The target is the beta-barrel assembly-enhancing protease.

Target sequence: MIEKLLKMLEDGKDAPLLRFSLAKALMAARQFDDAAQHLREAVHQDPDYSAAWAALGECLMHLGDDDGAIAAWTEGSAVAMKKGDIQAKRQMDVRLRRAQSRRLNNAS

Starting minibinder: SSREELIERFKKVAKSMIEEAKNEEDPEESVFERFMKYVKKHKLSQADAAIFFDILMEVYSEQ

Predicted complex (target, then binder):
Amino acid sequence: MIEKLLKMLEDGKDAPLLRFSLAKALMAARQFDDAAQHLREAVHQDPDYSAAWAALGECLMHLGDDDGAIAAWTEGSAVAMKKGDIQAKRQMDVRLRRAQSRRLNNAS
Amino acid sequence: SSREELIERFKKVAKSMIEEAKNEEDPEESVFERFMKYVKKHKLSQADAAIFFDILMEVYSEQ
């Protein structure tokens, strides 16, 4: 699946849903750095893509980038609130607090 | 529950997409194109499309 989604991207079928789907497939294969790159492009193309912000934060946590994860979930939570998706906002706020706590523990 | 009903619906649609695509020249590309068309046609929310894609990948890996 990853190879076919990459080929579709190379063939000019670039869109936020394609980028997001490719990133989800890469995350399932535990290729979090590559997934994060596609998710950054997805949110560049559509800054209101709250699911892409959420997935970006997850990838960055796996990569040990607590600052990046906090930034992604802060933005995703704000987008979710703007769109009235209170459940998505609450889920990202929980993850945001977890990342902030991990950063404090690792800073020592 | 309605979440369980949604998951079962997505599983059925995923199995149908995979079956319909298996005889095509590029089954993987066809499955994903069917997924994108389904998301657009049914105006799935970003959250529901993410759930559906996760289910699609799970069912596909079970082949």

Every structure and every effect on binding described here is a computed prediction, not a measurement.

Does the binder substitution E19A compromise binding?

Prediction: No, binding stays about the same. Position 19 lies in the binder's first helix, where neither glutamate nor alanine keeps up a contact with the target. The starting design remains the running best.

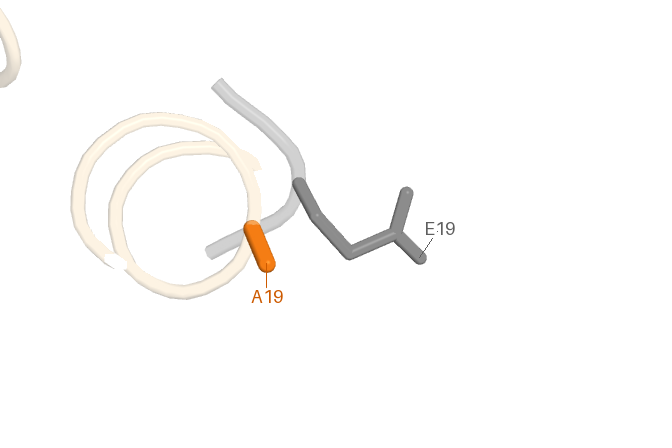
E19A, with the old side chain gray and the new one orange; target residues, blue in close-ups, are too distant to appear here. The close-ups each come from a single predicted structure, whose polar contacts are dashed; some don't hold up in repeat predictions, and the text doesn't count them.

If we make F32L, do we lose affinity?

Prediction: No, we gain a great deal. In helix 2, Phe32 rests against the target's Leu5, Met8, Leu18 and Ser21, whereas Leu32 settles among Met1, Lys4, Leu5 and Met8. The smaller hydrophobic side chain may let its neighbors seat better: binder Met36 now reaches target Leu18, binder Glu29 pairs with target Lys7, and binder Phe53 takes over from Met57 against target Met1. F32L is carried forward.

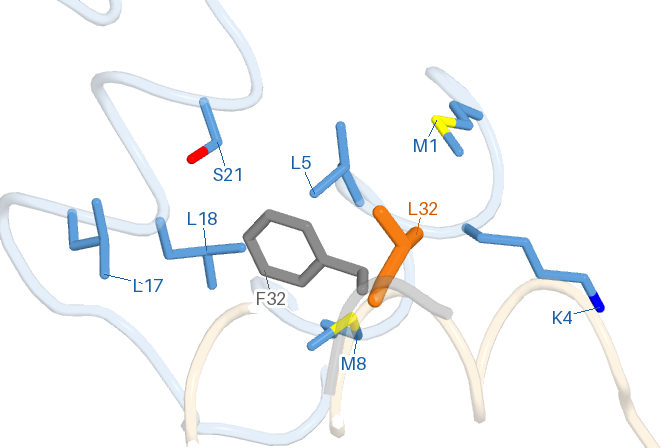
F32L among target Met1, Lys4, Leu5, Met8, Leu18 and Ser21.

Does E33R/A50Q/Y60W push affinity up or down?

Prediction: Far down, and the binder can no longer be placed reliably. Beforehand, its Glu33 pairs with target Lys13, Ala50 meets target Phe20, and Tyr60 meets target Met1. Charge reversal or added bulk could be responsible, but their effects cannot be separated.

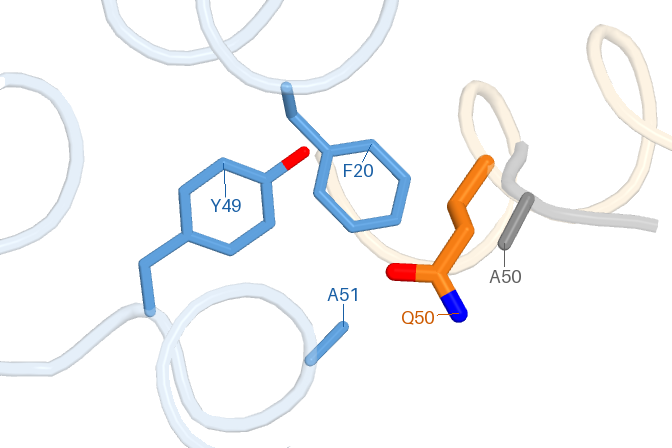
A50Q beside target Phe20, Tyr49 and Ala51.

Is binding compromised by A49V/M57R, both in helix 3?

Prediction: It isn't; it strengthens. Valine reaches target Phe20, where the binder's Ala49 had no lasting partner. Position 57 trades target Lys24 for Met1 while keeping Ala25, and binder Gln46 adds a hydrogen bond to the backbone of target Ala51. Better coverage of Phe20 plausibly helps, though either substitution could be responsible. Both join the running best.

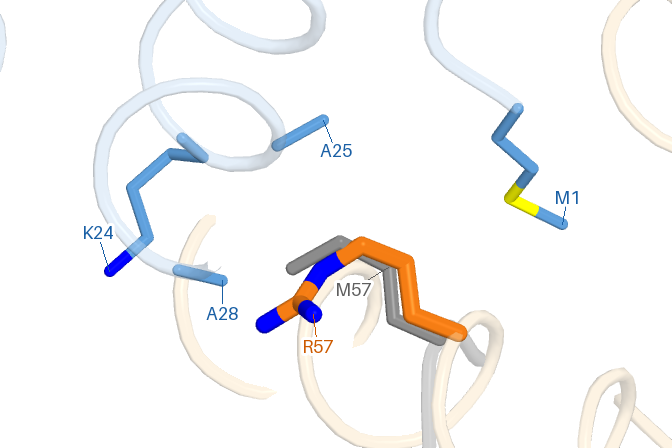
M57R with target Met1, Lys24, Ala25 and Ala28.

Do we lose affinity with E29F/D54S?

Prediction: Yes, it falls steeply. Binder Glu29 forms salt bridges with target Lys7 and Lys13, as binder Asp54 does with target Lys24. Phe29 keeps only the contact with target Met8, Ser54 finds no stable partner, and the hydrogen bond to target Ala51 disappears. Losing the charge pairs is a likely cause.

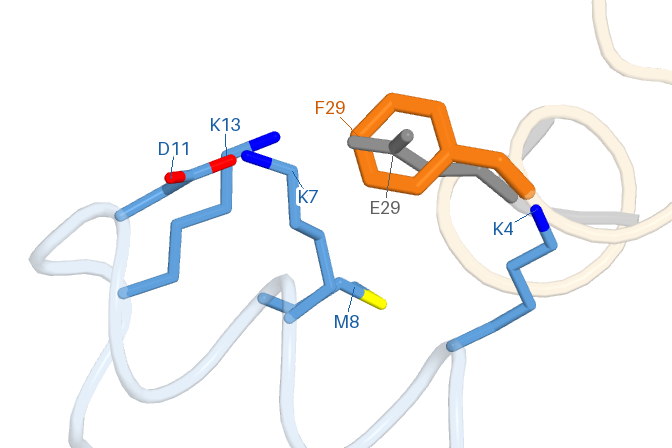
E29F near target Lys7, Met8, Asp11 and Lys13.

Which way does E33K/Q46S move affinity?

Prediction: Neither direction, it seems. Lys33 only grazes target Met8, and binder positions 29 and 33 both lose their salt bridges to target Lys13. In helix 3, Ser46 does much of glutamine's job, lying against target Tyr49 and hydrogen bonding to Ser50 and the Ala51 backbone. The running best is unchanged.

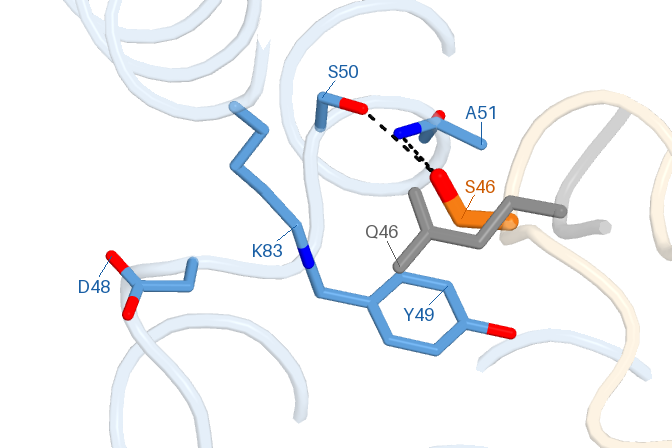
Q46S beside target Tyr49, Ser50, Ala51 and Lys83.

Does E33K/F35W, in helix 2, compromise binding?

Prediction: Yes, binding weakens. Binder Phe35 only brushes target Leu17 and Ser21, and tryptophan adds a hydrogen bond to that serine. However, the salt bridges to target Lys13 go, and binder Phe53 leaves target Met1. Since E33K is tolerated alongside Q46S, the bulky tryptophan is the likelier cause, though it is not tested alone.

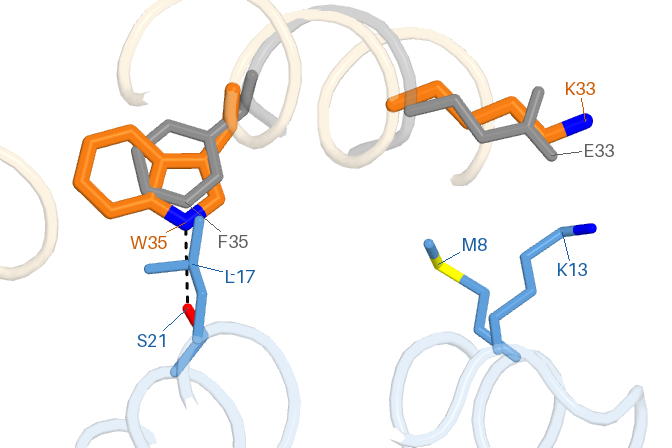
E33K/F35W with target Met8, Lys13, Leu17 and Ser21.

If we make E33K/Q46S/A47G, do we lose affinity?

Prediction: No, we gain it. Only A47G separates this design from the neutral E33K/Q46S, so glycine makes the difference in this setting. The bridges to target Lys13 are again lost, and Ser46 still holds target Tyr49 and Ala51. Gly47 merely skims Ala51, where the old alanine had no regular contact, but binder Val49 now reaches target Leu17. Removing a methyl group perhaps lets helix 3 settle closer. All three substitutions are kept.

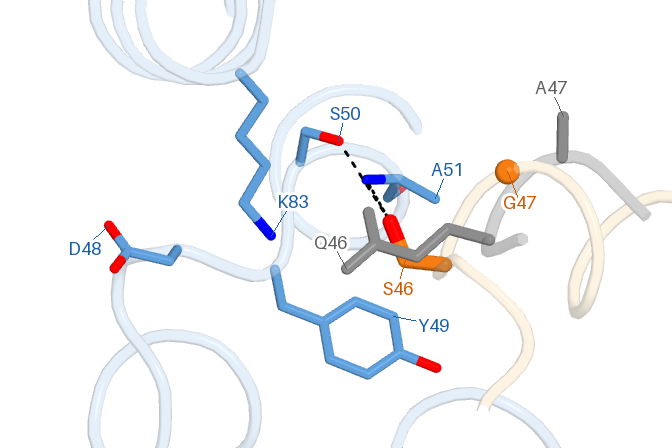
Q46S/A47G next to target Tyr49, Ser50 and Ala51.

Would Y60Q send affinity up or down?

Prediction: Down. Near the end of helix 3, Tyr60 lies against target Met1, which glutamine hardly reaches. Aromatic rings suit methionine, and a new contact between binder Arg57 and target Ala28 apparently cannot compensate.

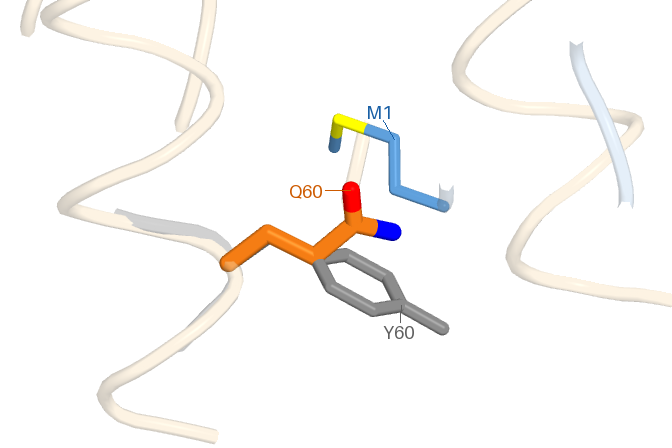
Y60Q beside target Met1.

Does binding suffer with E28K/M36I/A50W?

Prediction: Yes, severely, and no dependable arrangement of the complex emerges. In the running best, Glu28 hydrogen bonds to the backbone of target Met1 and touches Lys4, Met36 covers target Leu17 and Leu18, and Ala50 meets target Phe20. Charge repulsion, altered packing and crowding are all possible causes.

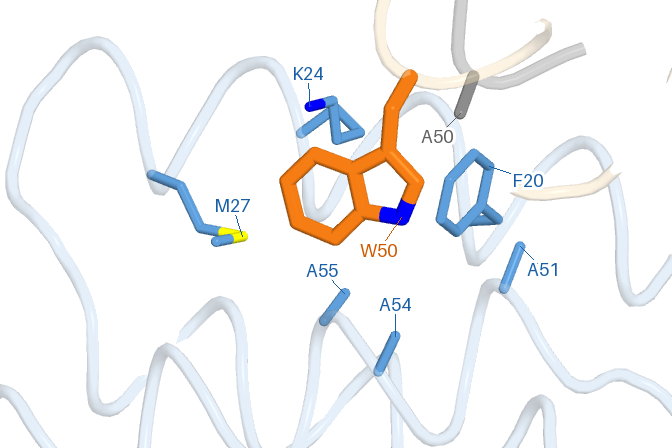
A50W among target Phe20, Lys24, Met27 and Ala51.

Does making S46F/D54N cost affinity?

Prediction: Yes, a great deal, and the binder's placement becomes uncertain. Phenylalanine cannot supply serine's side-chain hydrogen bond near target Ala51, and asparagine lacks the charge that pairs binder Asp54 with target Lys24. Either loss could matter.

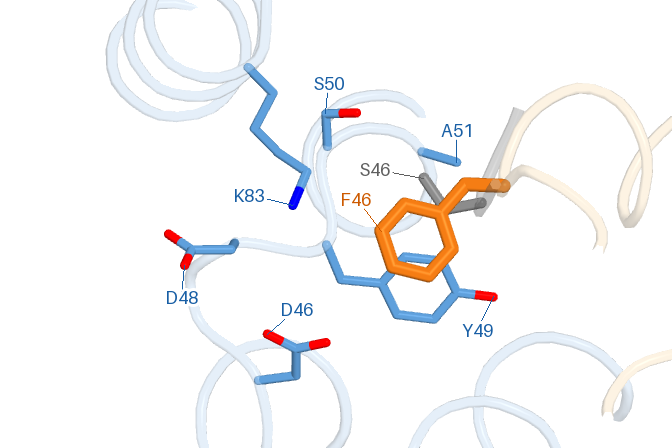
S46F near target Tyr49, Ser50, Ala51 and Lys83.

Does S46K alone raise or lower affinity?

Prediction: It lowers it sharply. Lysine still touches target Tyr49 but gives up both the packing and the backbone hydrogen bond at Ala51, while binder Val49 loses target Leu17. A long, positive side chain seems a poor fit here, possibly also because target Lys83 is nearby.

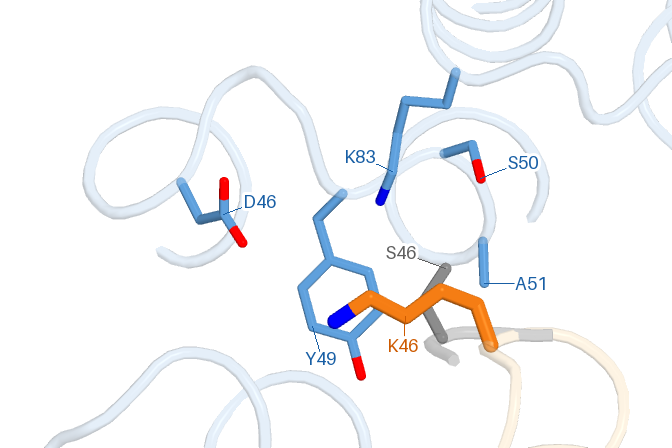
S46K with target Tyr49, Ala51 and Lys83.

Does V39I/S46R/F53V compromise binding?

Prediction: Yes, badly, leaving no trustworthy bound structure. Before the change, binder Val39 touches target Leu17, and binder Phe53 spans target Met1, Ser21, Lys24 and Ala25. Valine probably cannot cover the ring's footprint, and Arg46 may share lysine's difficulty, but no single substitution can be blamed.

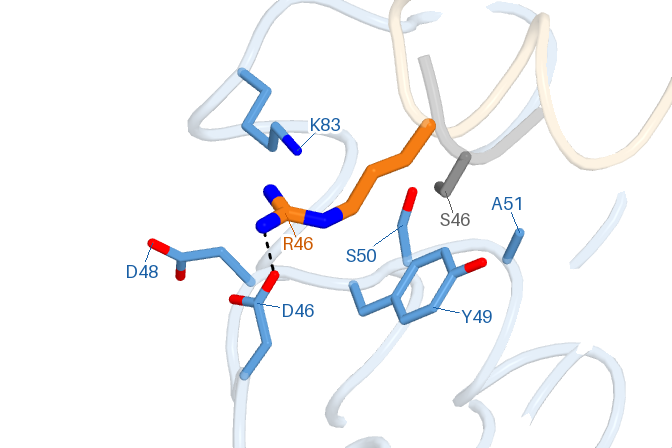
S46R beside target Asp48, Tyr49, Ala51 and Lys83.

If we make L32I/S46Q/A50V, does affinity fall?

Prediction: Yes, a long way. Ile32 loses leucine's contact with target Met1, and binder Val49 leaves target Leu17. Yet Gln46 hydrogen bonds to target Ser50 and Ala51, Val50 still meets target Phe20, and Glu29 regains target Met8. The contacts do not readily explain so large a drop, although isoleucine and valine, which branch near the backbone, generally suit helices less well.

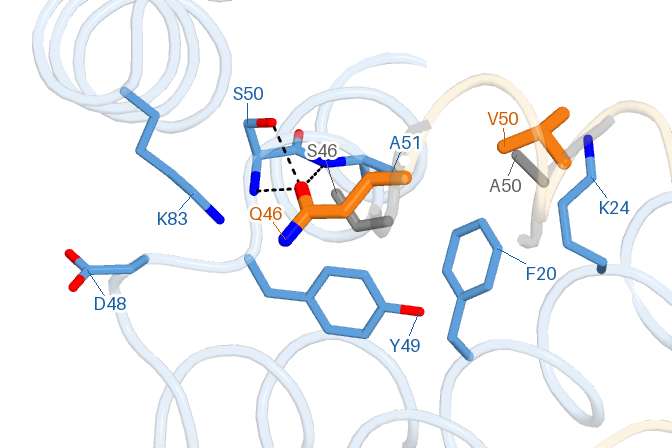
S46Q/A50V with target Phe20, Tyr49, Ser50 and Ala51.

Is affinity pushed up or down by L32M?

Prediction: Far down. Methionine keeps target Met1, Leu5 and Met8 but loses Lys4. That is a modest change for so large an effect, suggesting that leucine's shape matters beyond its hydrophobicity.

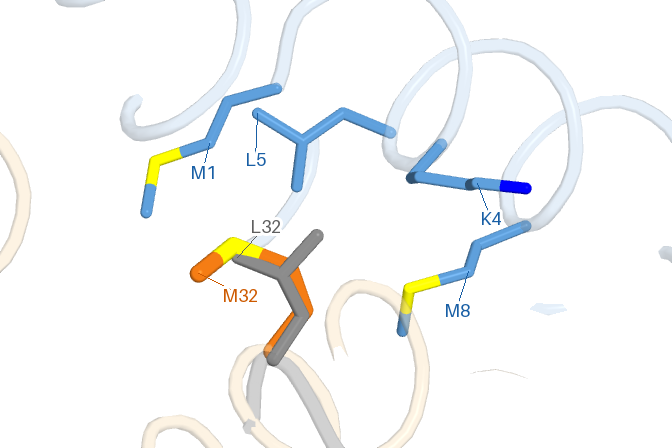
L32M among target Met1, Lys4, Leu5 and Met8.

Is binding compromised by D26Y?

Prediction: Yes, heavily, and the binder has no well-defined placement. Asp26, in the loop before helix 2, sits against target Lys4 and forms a salt bridge with it. Tyrosine removes the charge and adds bulk, which probably disrupts an anchor or the loop's shape.

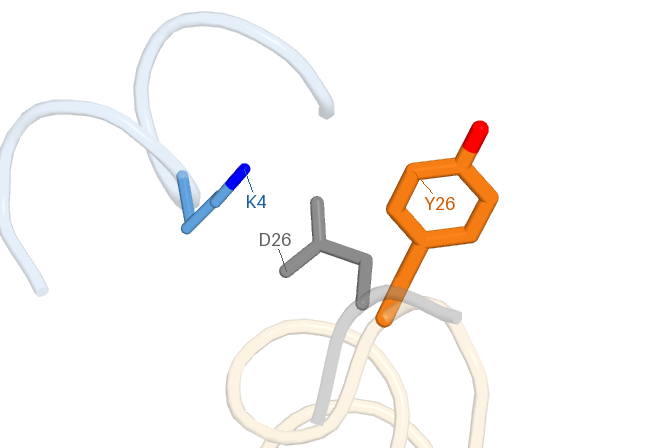
D26Y next to target Lys4.

Do we lose affinity by making K41E/S46D/R57M?

Prediction: Yes, affinity falls. Binder position 41 stays out of contact. Asp46 gains a salt bridge to target Lys83 and shifts its hydrogen bonding from Ala51 to Ser50. Meanwhile, Met57 exchanges target Met1 for Lys24, and binder Val49 loses target Leu17. The new charge pair apparently fails to offset the other changes, so the running best stands.

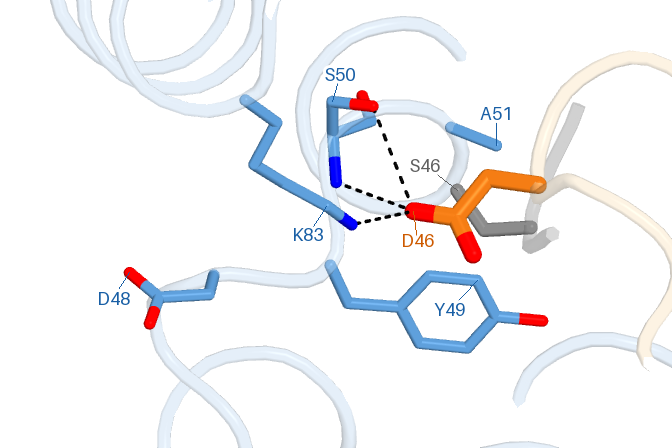
S46D with target Tyr49, Ser50, Ala51 and Lys83.

The best design overall carries F32L/E33K/Q46S/A47G/A49V/M57R and is predicted, with a confidently modelled interface, to bind far better than the start.

Final sequence: SSREELIERFKKVAKSMIEEAKNEEDPEESVLKRFMKYVKKHKLSSGDVAIFFDILREVYSEQ

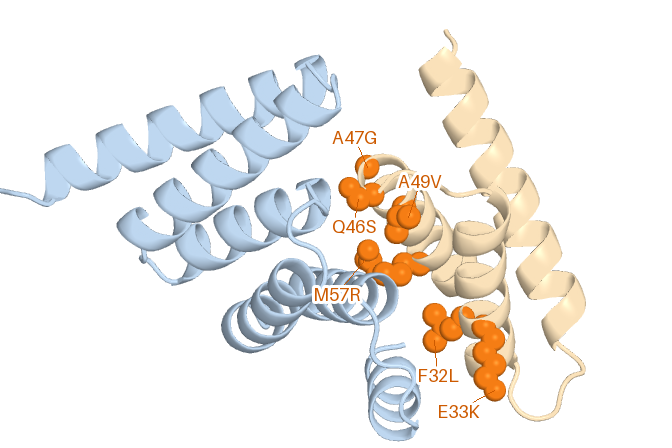
The final complex, with the target pale blue, the binder pale orange and the substituted side chains as orange spheres.

The predictions favor a binder with closely fitted hydrophobic side chains. The clearest case is Leu32, which outperforms both phenylalanine and methionine against the target's Met1, Lys4, Leu5 and Met8. Binder Phe53, Arg57 and Tyr60 also gather around target Met1, with the ring at 60 preferred to glutamine. Binder Met36, Val39, Val49 and Ala50 cover the target's Leu17, Leu18 and Phe20.

Around that core, the predictions favor acidic residues: Asp26 and Glu28 by target Lys4, and Asp54 opposite target Lys24, though only Asp26 is tested alone. Salt bridges to target Lys13 appear dispensable. Beside target Tyr49 and Ala51, the preferred combination is a small, hydrogen-bonding Ser46 followed by Gly47.

They argue most directly against lysine at binder position 46, tyrosine at 26 and methionine at 32. Enlarging Phe35 or Ala50, shrinking Phe53 and neutralizing Asp54 also look risky, although that evidence comes only from combined substitutions.